Target, an AHH domain-containing protein from Xanthomonas (possibly one domain of it): MPASNVILHSHHVIEQSIFRRNPLLKKLVEHGFIDQDISTNRLYLPVEGSLADELETSPHRGRTRTSYTDGITLTLDEILDGPDGRAALTNDPVALKRVAEQINELQDTLKVALINGDVYATTPDRLTKEEANAQNRKTFSDI

Starting binder, a nanobody: QVQLQESGGGLVQPGGSLRLSCAASGTNIRLSRMGWYRQAPGKERELVASISSIRGTEYAESVEGRFTISRDNVKNTLYLQMNSLKPEDTAMYYCRDIYSDSWGQGTQVTVSS

The predicted pose of the binder on its target:
Amino acid sequence: MPASNVILHSHHVIEQSIFRRNPLLKKLVEHGFIDQDISTNRLYLPVEGSLADELETSPHRGRTRTSYTDGITLTLDEILDGPDGRAALTNDPVALKRVAEQINELQDTLKVALINGDVYATTPDRLTKEEANAQNRKTFSDI
Amino acid sequence: QVQLQESGGGLVQPGGSLRLSCAASGTNIRLSRMGWYRQAPGKERELVASISSIRGTEYAESVEGRFTISRDNVKNTLYLQMNSLKPEDTAMYYCRDIYSDSWGQGTQVTVSS
């Protein structure tokens, strides 16, 4: 059997592990505002590094870069510390909706950044891990 | 390619108001961090205000309470409402798409008696 009939793999834009441990995301899932497995949080990315390089997009071929995970985690921490984050944790319905909108904007922004090769879920063949990490930190600083 | 075109600069007396506009094309300002910068003669370009959907608005201390950044995502246009203008606000004002590092050509604001 051919080893790969899969050219693209579905990436969780905000990873499943973050959904499991982040209290703000847990609260939003409980209230039905977000879901890790729906299209809002999914994006197809190339499995093969050479294809990702050709398309100038992020590959998705294994465990995500720590700089990607950390960027999301720090952004969620900033949202939590913002005007609606703590109120959302105490079930304020207006705050829950506003925070969900901020997270949807993060998801949309990351999707565009991933497609454009401005942030990397995994390291493309043309870059070192250090270069991909530096680009990720820059992108998270600029969104 | 991203194109940013500022307008609304001019001459105004101290205490007056101006509203700057920046029409954007080739980028979706909803998905970007957008900013207004200014550069007075002989000084470095400095951030005045920024806005993003993820993080909201940020202001330089020198303009907080007097200036308001806003945007219209349908018109893809960024705004800076400048109230209580001071001579120190005299500068060339630039629109920037921070994400793509794209700049407009600038619009002059002069606050003078």

The site is mostly helical and rich in acidic residues. In the binder's CDR1, R30 forms salt bridges with target E105 and D108, L31 touches D108, and R33 rests on D142 and I143. In CDR2, S53 and I54 lie along the target helix bearing E105, while R55 reaches T75, E78 and the end of the target chain. In CDR3, I98 touches D142, and Y99 meets D118 and I143.

Residues are numbered sequentially along each chain, without an antibody numbering scheme. All structures and binding outcomes here are computed, not measured. Each trial makes replacements in the binder and is compared with the reference, the best design up to that point.

Trial 1. Is the S53Y+R55F variant predicted to bind worse than the reference?

Result: Yes, far worse, and no reliable pose emerges. Binder S53 touches target E105, while R55 forms a salt bridge with E78 and hydrogen bonds to T75 and the backbone of F140 and I143. Phenylalanine cannot make these polar links, and tyrosine may crowd position 53. Either could be responsible.

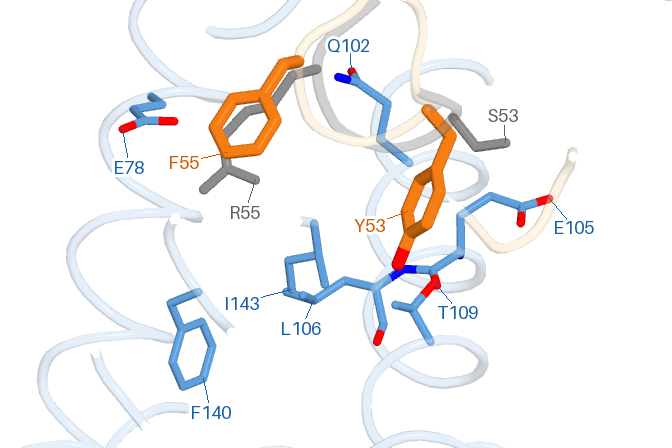
S53Y+R55F overlaid on the reference pose near target E78, E105 and I143, with old side chains gray, new ones orange and target residues blue. In every panel, a dashed line is a polar contact in that particular model; the discussion ignores those that don't recur across predictions.

Trial 2. How does S53N change predicted affinity for the target?

Result: It probably lowers it sharply. Serine sits against target E105, but with asparagine the binder has no dependable placement. Both are polar, so the likelier problem is the extra size.

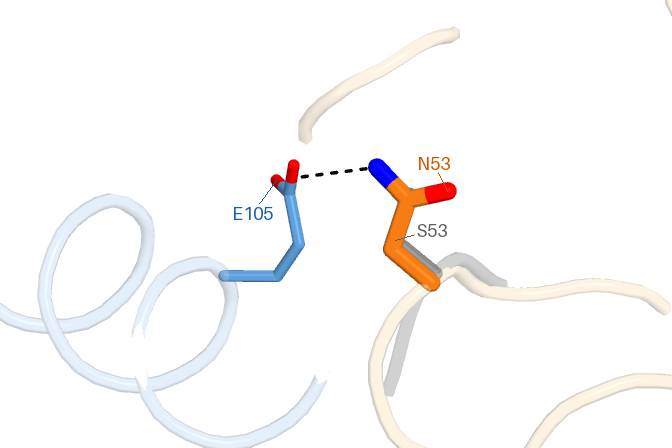
S53N beside target E105.

Trial 3. Would S32Y+R55Y be expected to make the binder better?

Result: Probably not; it looks far worse. Binder S32, in CDR1, has no steady target contact to lose, whereas replacing R55 removes the salt bridge to target E78. The variant's pose is too uncertain to show what either tyrosine does.

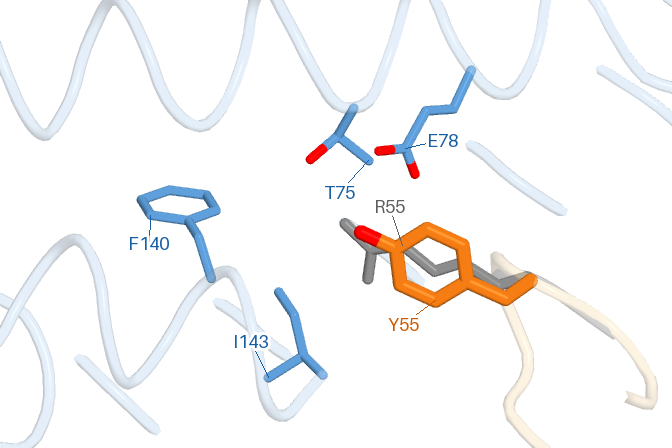
R55Y overlaid on the reference pose, with target T75, E78, F140 and I143.

Trial 4. Does the S32Y+I98Q variant outperform the reference in predicted binding?

Result: Yes, and it becomes the reference. Where serine made no steady contact, Y32 hydrogen-bonds to target D118 and packs against T139, D142 and I143. Q98 keeps isoleucine's contact with D142 and adds a hydrogen bond. Both side chains can donate hydrogen bonds, which plausibly suits these aspartates, though the credit cannot be divided here.

Nearby, binder R33 gains a backbone hydrogen bond with D142. Y99 leaves I143 and bonds to Q135 and K138, while L31 leaves D108.

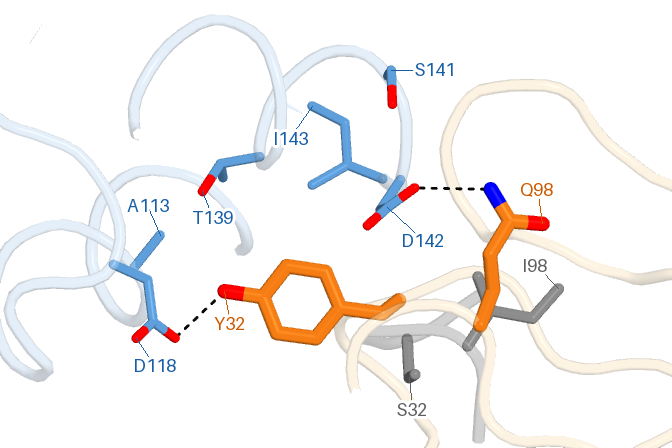
S32Y+I98Q with target D118, T139, D142 and I143.

Trial 5. Would swapping the reference for the L31N variant improve predicted binding?

Result: No, it is a large setback. Binder L31 now rests on target T109 and V112, and asparagine keeps only V112. The pose shifts, R30 loses its salt bridge to E105, and both Y32 and I54 come away from I143. A polar amide seems a poor match for this nonpolar patch.

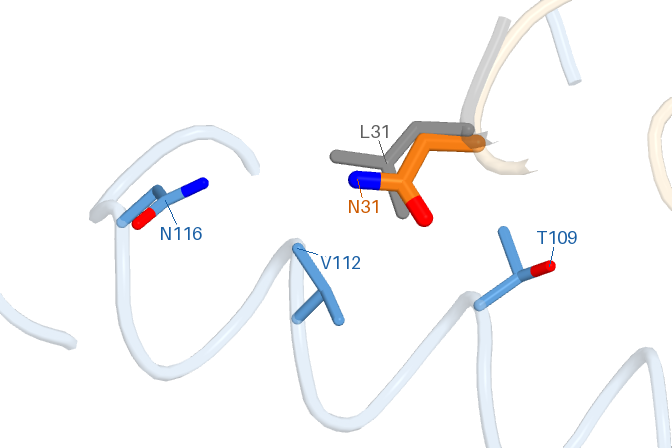
L31N with target T109, V112 and N116.

Trial 6. Is the R30L+Y32H variant modelled as a weaker binder than the reference?

Result: Yes, much weaker, with no trustworthy pose. Leucine cannot reproduce R30's salt bridges to target E105 and D108, and the shorter histidine may miss Y32's bond to D118. Either loss could matter.

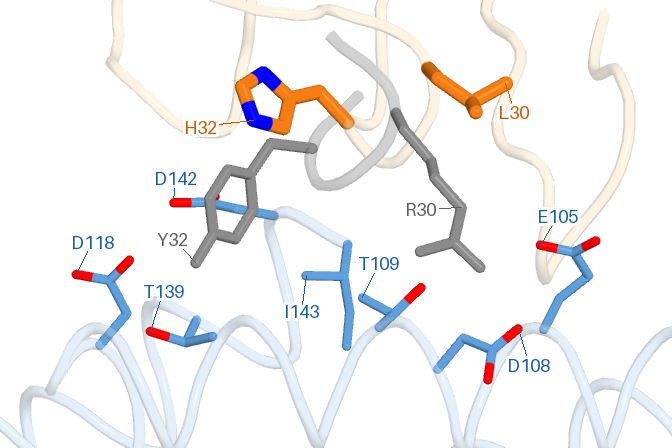
R30L+Y32H with target E105, D108, D118 and I143.

Trial 7. What does L31M+Y99E do to computed affinity?

Result: It probably leaves it about unchanged, so the reference stays. M31 remains nonpolar, touching target V112 and A113 in place of T109 and V112. E99 keeps the backbone bond to K138, but loses tyrosine's hydrogen bonds to D118 and Q135 and puts a negative charge near D118. Binder Y32 also loses packing on D118, while Q98 gains a bond to the S141 backbone. Gains may offset losses, but the contacts do not fully explain the tie.

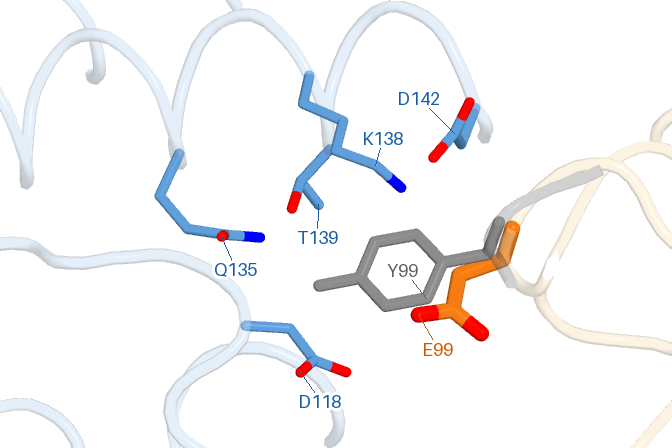
Y99E with target D118, Q135, K138 and D142.

Trial 8. Would R33K+Y99F make a better binder in the predictions?

Result: Probably, yes, and both replacements are carried forward. K33 keeps the bond to target D142, which uses backbone atoms and so needs no particular side chain. F99 keeps the ring's packing on D118, K138, T139 and D142, and the backbone bond to K138. It gives up hydrogen bonds to D118 and Q135, and binder Q98 loses its bond to D142. The tyrosine hydroxyl appears dispensable, but these contacts do not account for the gain.

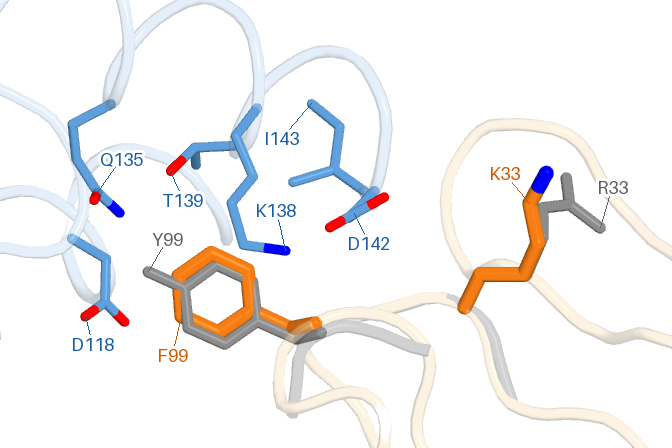
R33K+Y99F with target D118, K138, T139 and D142.

Trial 9. Is the Y32I+R55A variant expected to outperform the reference at binding?

Result: No, it underperforms badly and finds no convincing pose. Isoleucine lacks the ring and hydroxyl that Y32 presents to target D118, and alanine cannot reach E78 or the backbone atoms that R55 engages. Two likely anchors are removed at once.

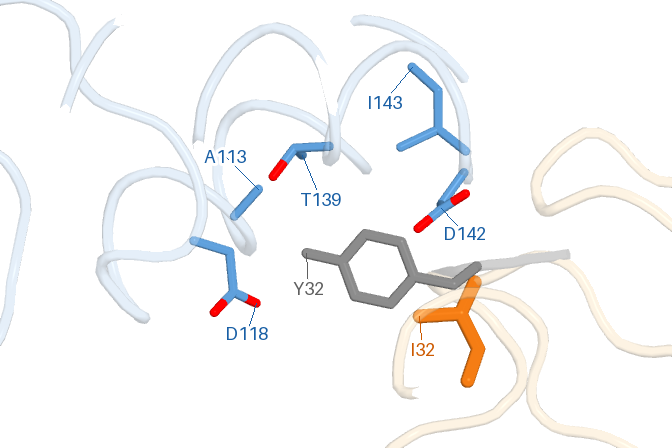
Y32I overlaid on the reference pose, with target D118, T139, D142 and I143.

Trial 10. Would moving to the I54T+Q98N variant improve the predicted hold on the target?

Result: No, it is a major step back, and the placement becomes uncertain. Binder I54 packs against target L106, T109 and I143, a largely hydrophobic surface that the smaller, polar threonine may cover poorly. Asparagine at 98 may also fall short of D142, so neither takes the blame alone.

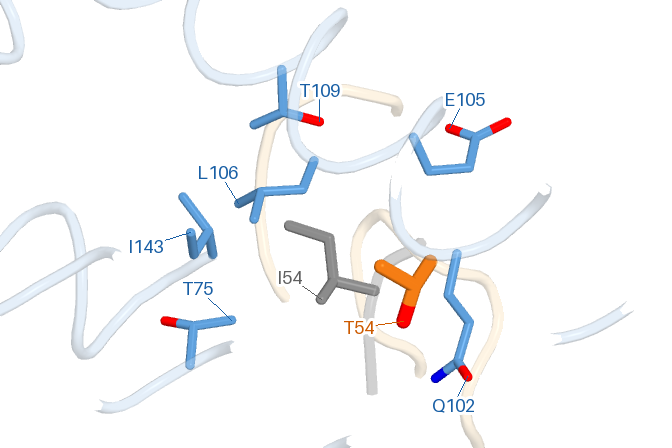
I54T overlaid on the reference pose, with target Q102, L106, T109 and I143.

Trial 11. Is the S53W variant predicted to be worse at binding than the reference?

Result: Yes, far worse. Binder S53 only grazes target E105, yet tryptophan leaves no reliable pose. Tyrosine, asparagine and tryptophan all appear in much poorer variants, which suggests that this lightly touching position has little spare room.

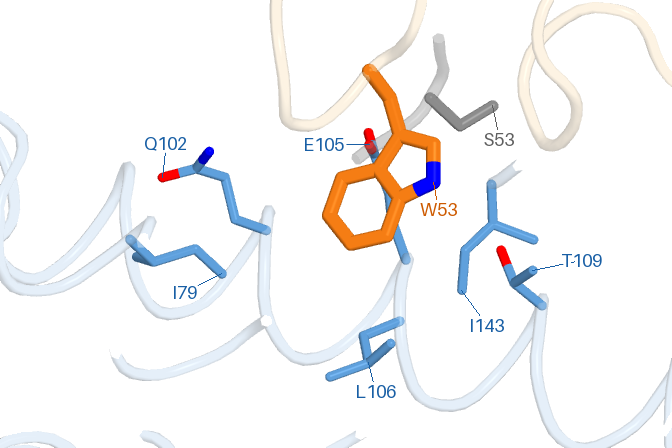
S53W with target Q102, E105, L106 and T109.

Trial 12. How does S52N+I54W affect modelled affinity?

Result: It probably lowers it greatly, and no clear pose remains. Binder S52, in CDR2, hydrogen-bonds to the backbone of target I143, while I54 packs on that residue and bonds through its own backbone to Q102. Enlarging either could push the loop away from the target.

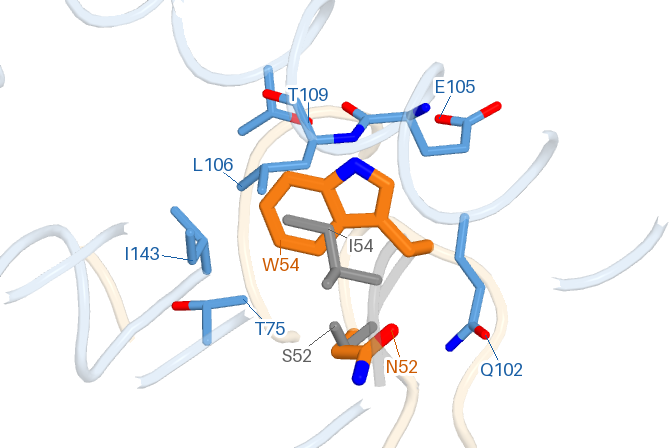
S52N+I54W overlaid on the reference pose, with target Q102, L106, T109 and I143.

Trial 13. Would S52L be expected to improve the binder?

Result: Probably not; it looks far worse, with no settled placement. Leucine adds bulk and has no hydroxyl to offer the backbone of target I143. This single replacement points to a need for a small polar residue at 52.

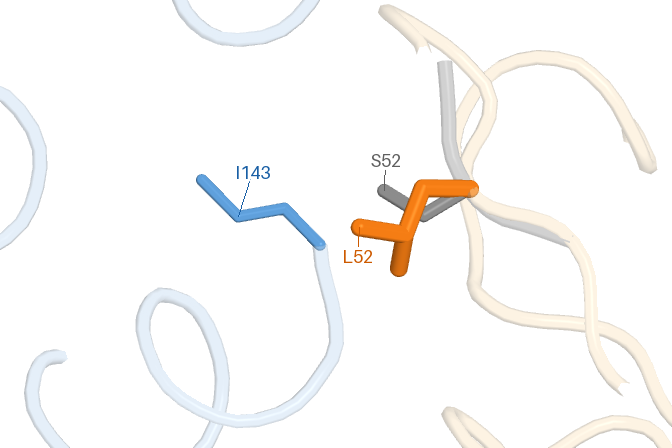
S52L overlaid on the reference pose, beside target I143.

Trial 14. Does the F99L variant beat the reference in computed binding?

Result: No, it falls far behind. L99 keeps target D118, D142 and the backbone bond to K138, but loses the ring's packing on K138 and T139. Binder Y32 also loses contact with D142. A flat ring seems to fill this spot better than leucine, although the tie with glutamate in trial 7 shows that a ring is not always required.

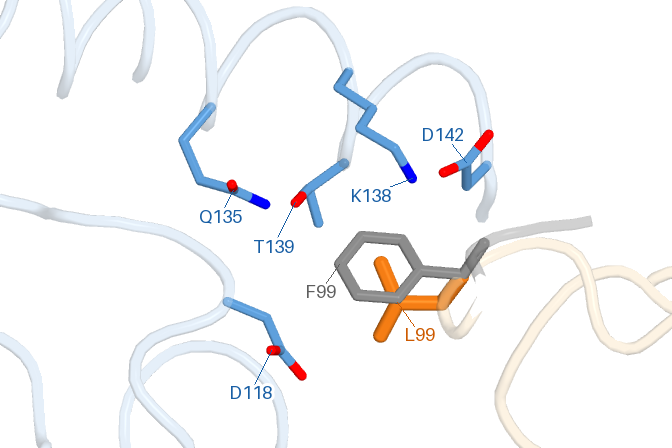
F99L with target D118, K138, T139 and D142.

Trial 15. Would exchanging the reference for the R55Y variant improve predicted binding?

Result: Yes, it is an improvement and becomes the reference. Arginine's salt bridge to target E78 and its bonds to the F140 and I143 backbone disappear. Instead, Y55 hydrogen-bonds to E78 and packs on T75, E78 and I143, while binder I54 gains contact with I79. Added packing, with a polar link retained, may outweigh the lost charge.

Trial 3 has the same tyrosines at 32 and 55 but lacks K33, Q98 and F99. Its opposite outcome suggests that the effect depends on the rest of the binder.

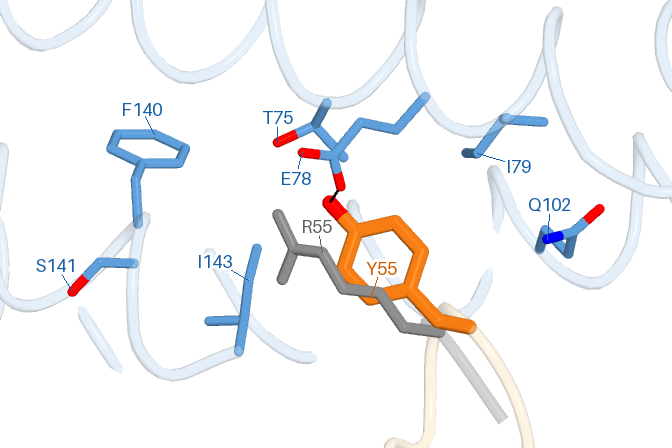
R55Y with target T75, E78, I79 and I143.

Trial 16. Is the Y32S variant expected to bind worse than the reference?

Result: Yes, far worse. Binder Y32 hydrogen-bonds to target D118 and packs against T139, D142 and I143, whereas serine just brushes D142. F99 also loses packing on K138. This reversal isolates the tyrosine's value: serine has a hydroxyl too, but evidently lacks the reach and surface.

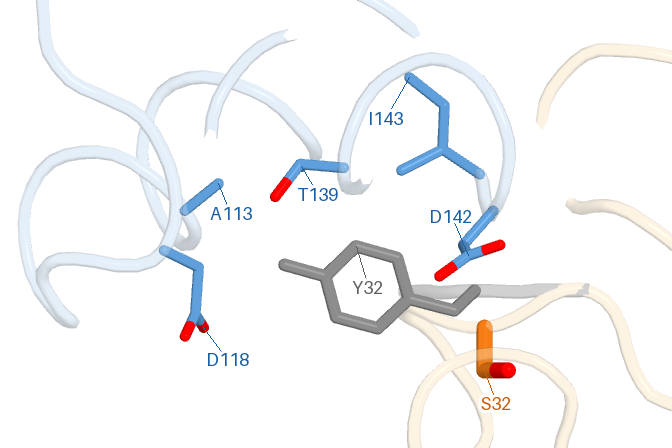
Y32S with target D118, T139, D142 and I143.

Trial 17. How does L31P alter predicted affinity?

Result: It probably raises it, and the variant becomes the reference. Proline touches target V112 just as leucine does, and the contact changes lie with its neighbours. Binder R30 trades its salt bridge with E105 for one with D118 and also meets N116, while Y32 comes off T139 and D142. Proline restricts the backbone, so it may hold CDR1 in a favorable shape while keeping position 31 nonpolar.

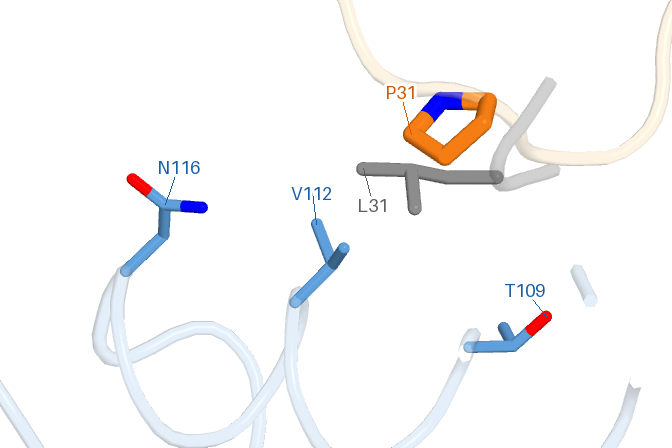
L31P with target T109, V112 and N116.

Trial 18. Would R30M+F99Y make the binder better in the model?

Result: Probably not; it looks far worse. The uncharged M30 loses target D118 and N116 and makes no steady contact. Y99 regains hydrogen bonds to D118 and Q135, and P31 picks up T109. However, binder Y32 leaves V112, and S52 and S53 lose their bonds to I143 and T109. Losing the arginine is a plausible cause, since earlier references accommodate Y99, but the two effects are not separated.

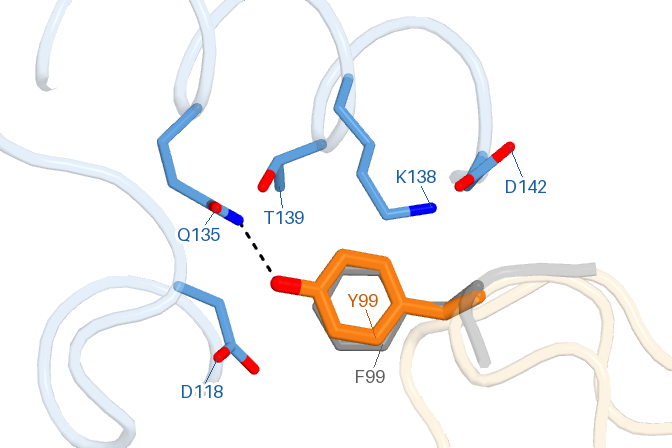
F99Y with target D118, Q135, K138 and D142.

The best design overall comes from trial 17 and carries L31P+S32Y+R33K+R55Y+I98Q+Y99F. It is predicted to bind far better than the starting nanobody, with a confidently modelled interface.

Final binder: QVQLQESGGGLVQPGGSLRLSCAASGTNIRPYKMGWYRQAPGKERELVASISSIYGTEYAESVEGRFTISRDNVKNTLYLQMNSLKPEDTAMYYCRDQFSDSWGQGTQVTVSS

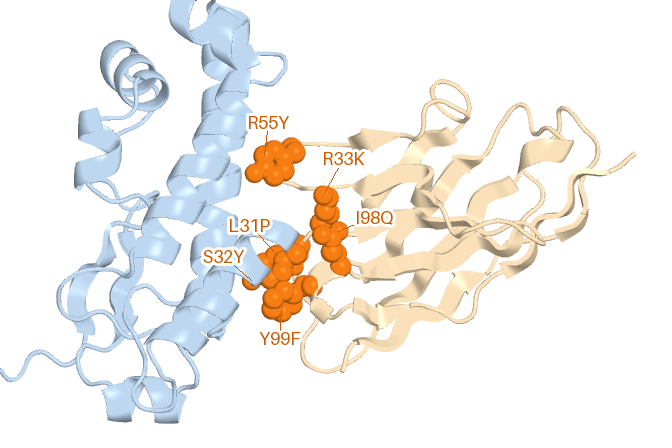
The whole final complex, with the target pale blue, the binder pale orange and side chains that differ from the start as orange spheres.

For this target, the predictions favor a CDR1 that engages D118 twice, through arginine at binder position 30 and tyrosine at 32. That tyrosine also packs on target T109, V112, A113 and I143. Between them, position 31 does best as proline, resting on V112.

In CDR2, they favor small serines at 52 and 53, which hydrogen-bond to the target's I143 backbone and T109. Isoleucine at 54 covers L106, T109 and I143, and tyrosine at 55 meets T75 and E78, provided the rest of the binder supports it. Around target D142, the favored combination is a backbone bond from K33, a hydrogen-bonding glutamine at 98 and a phenylalanine ring at 99.

The predictions argue against enlarging 52 or 53, placing asparagine at 31, shrinking Y32 or using leucine at 99. Replacing R30 or I54 also looks risky, though that evidence comes only from paired replacements.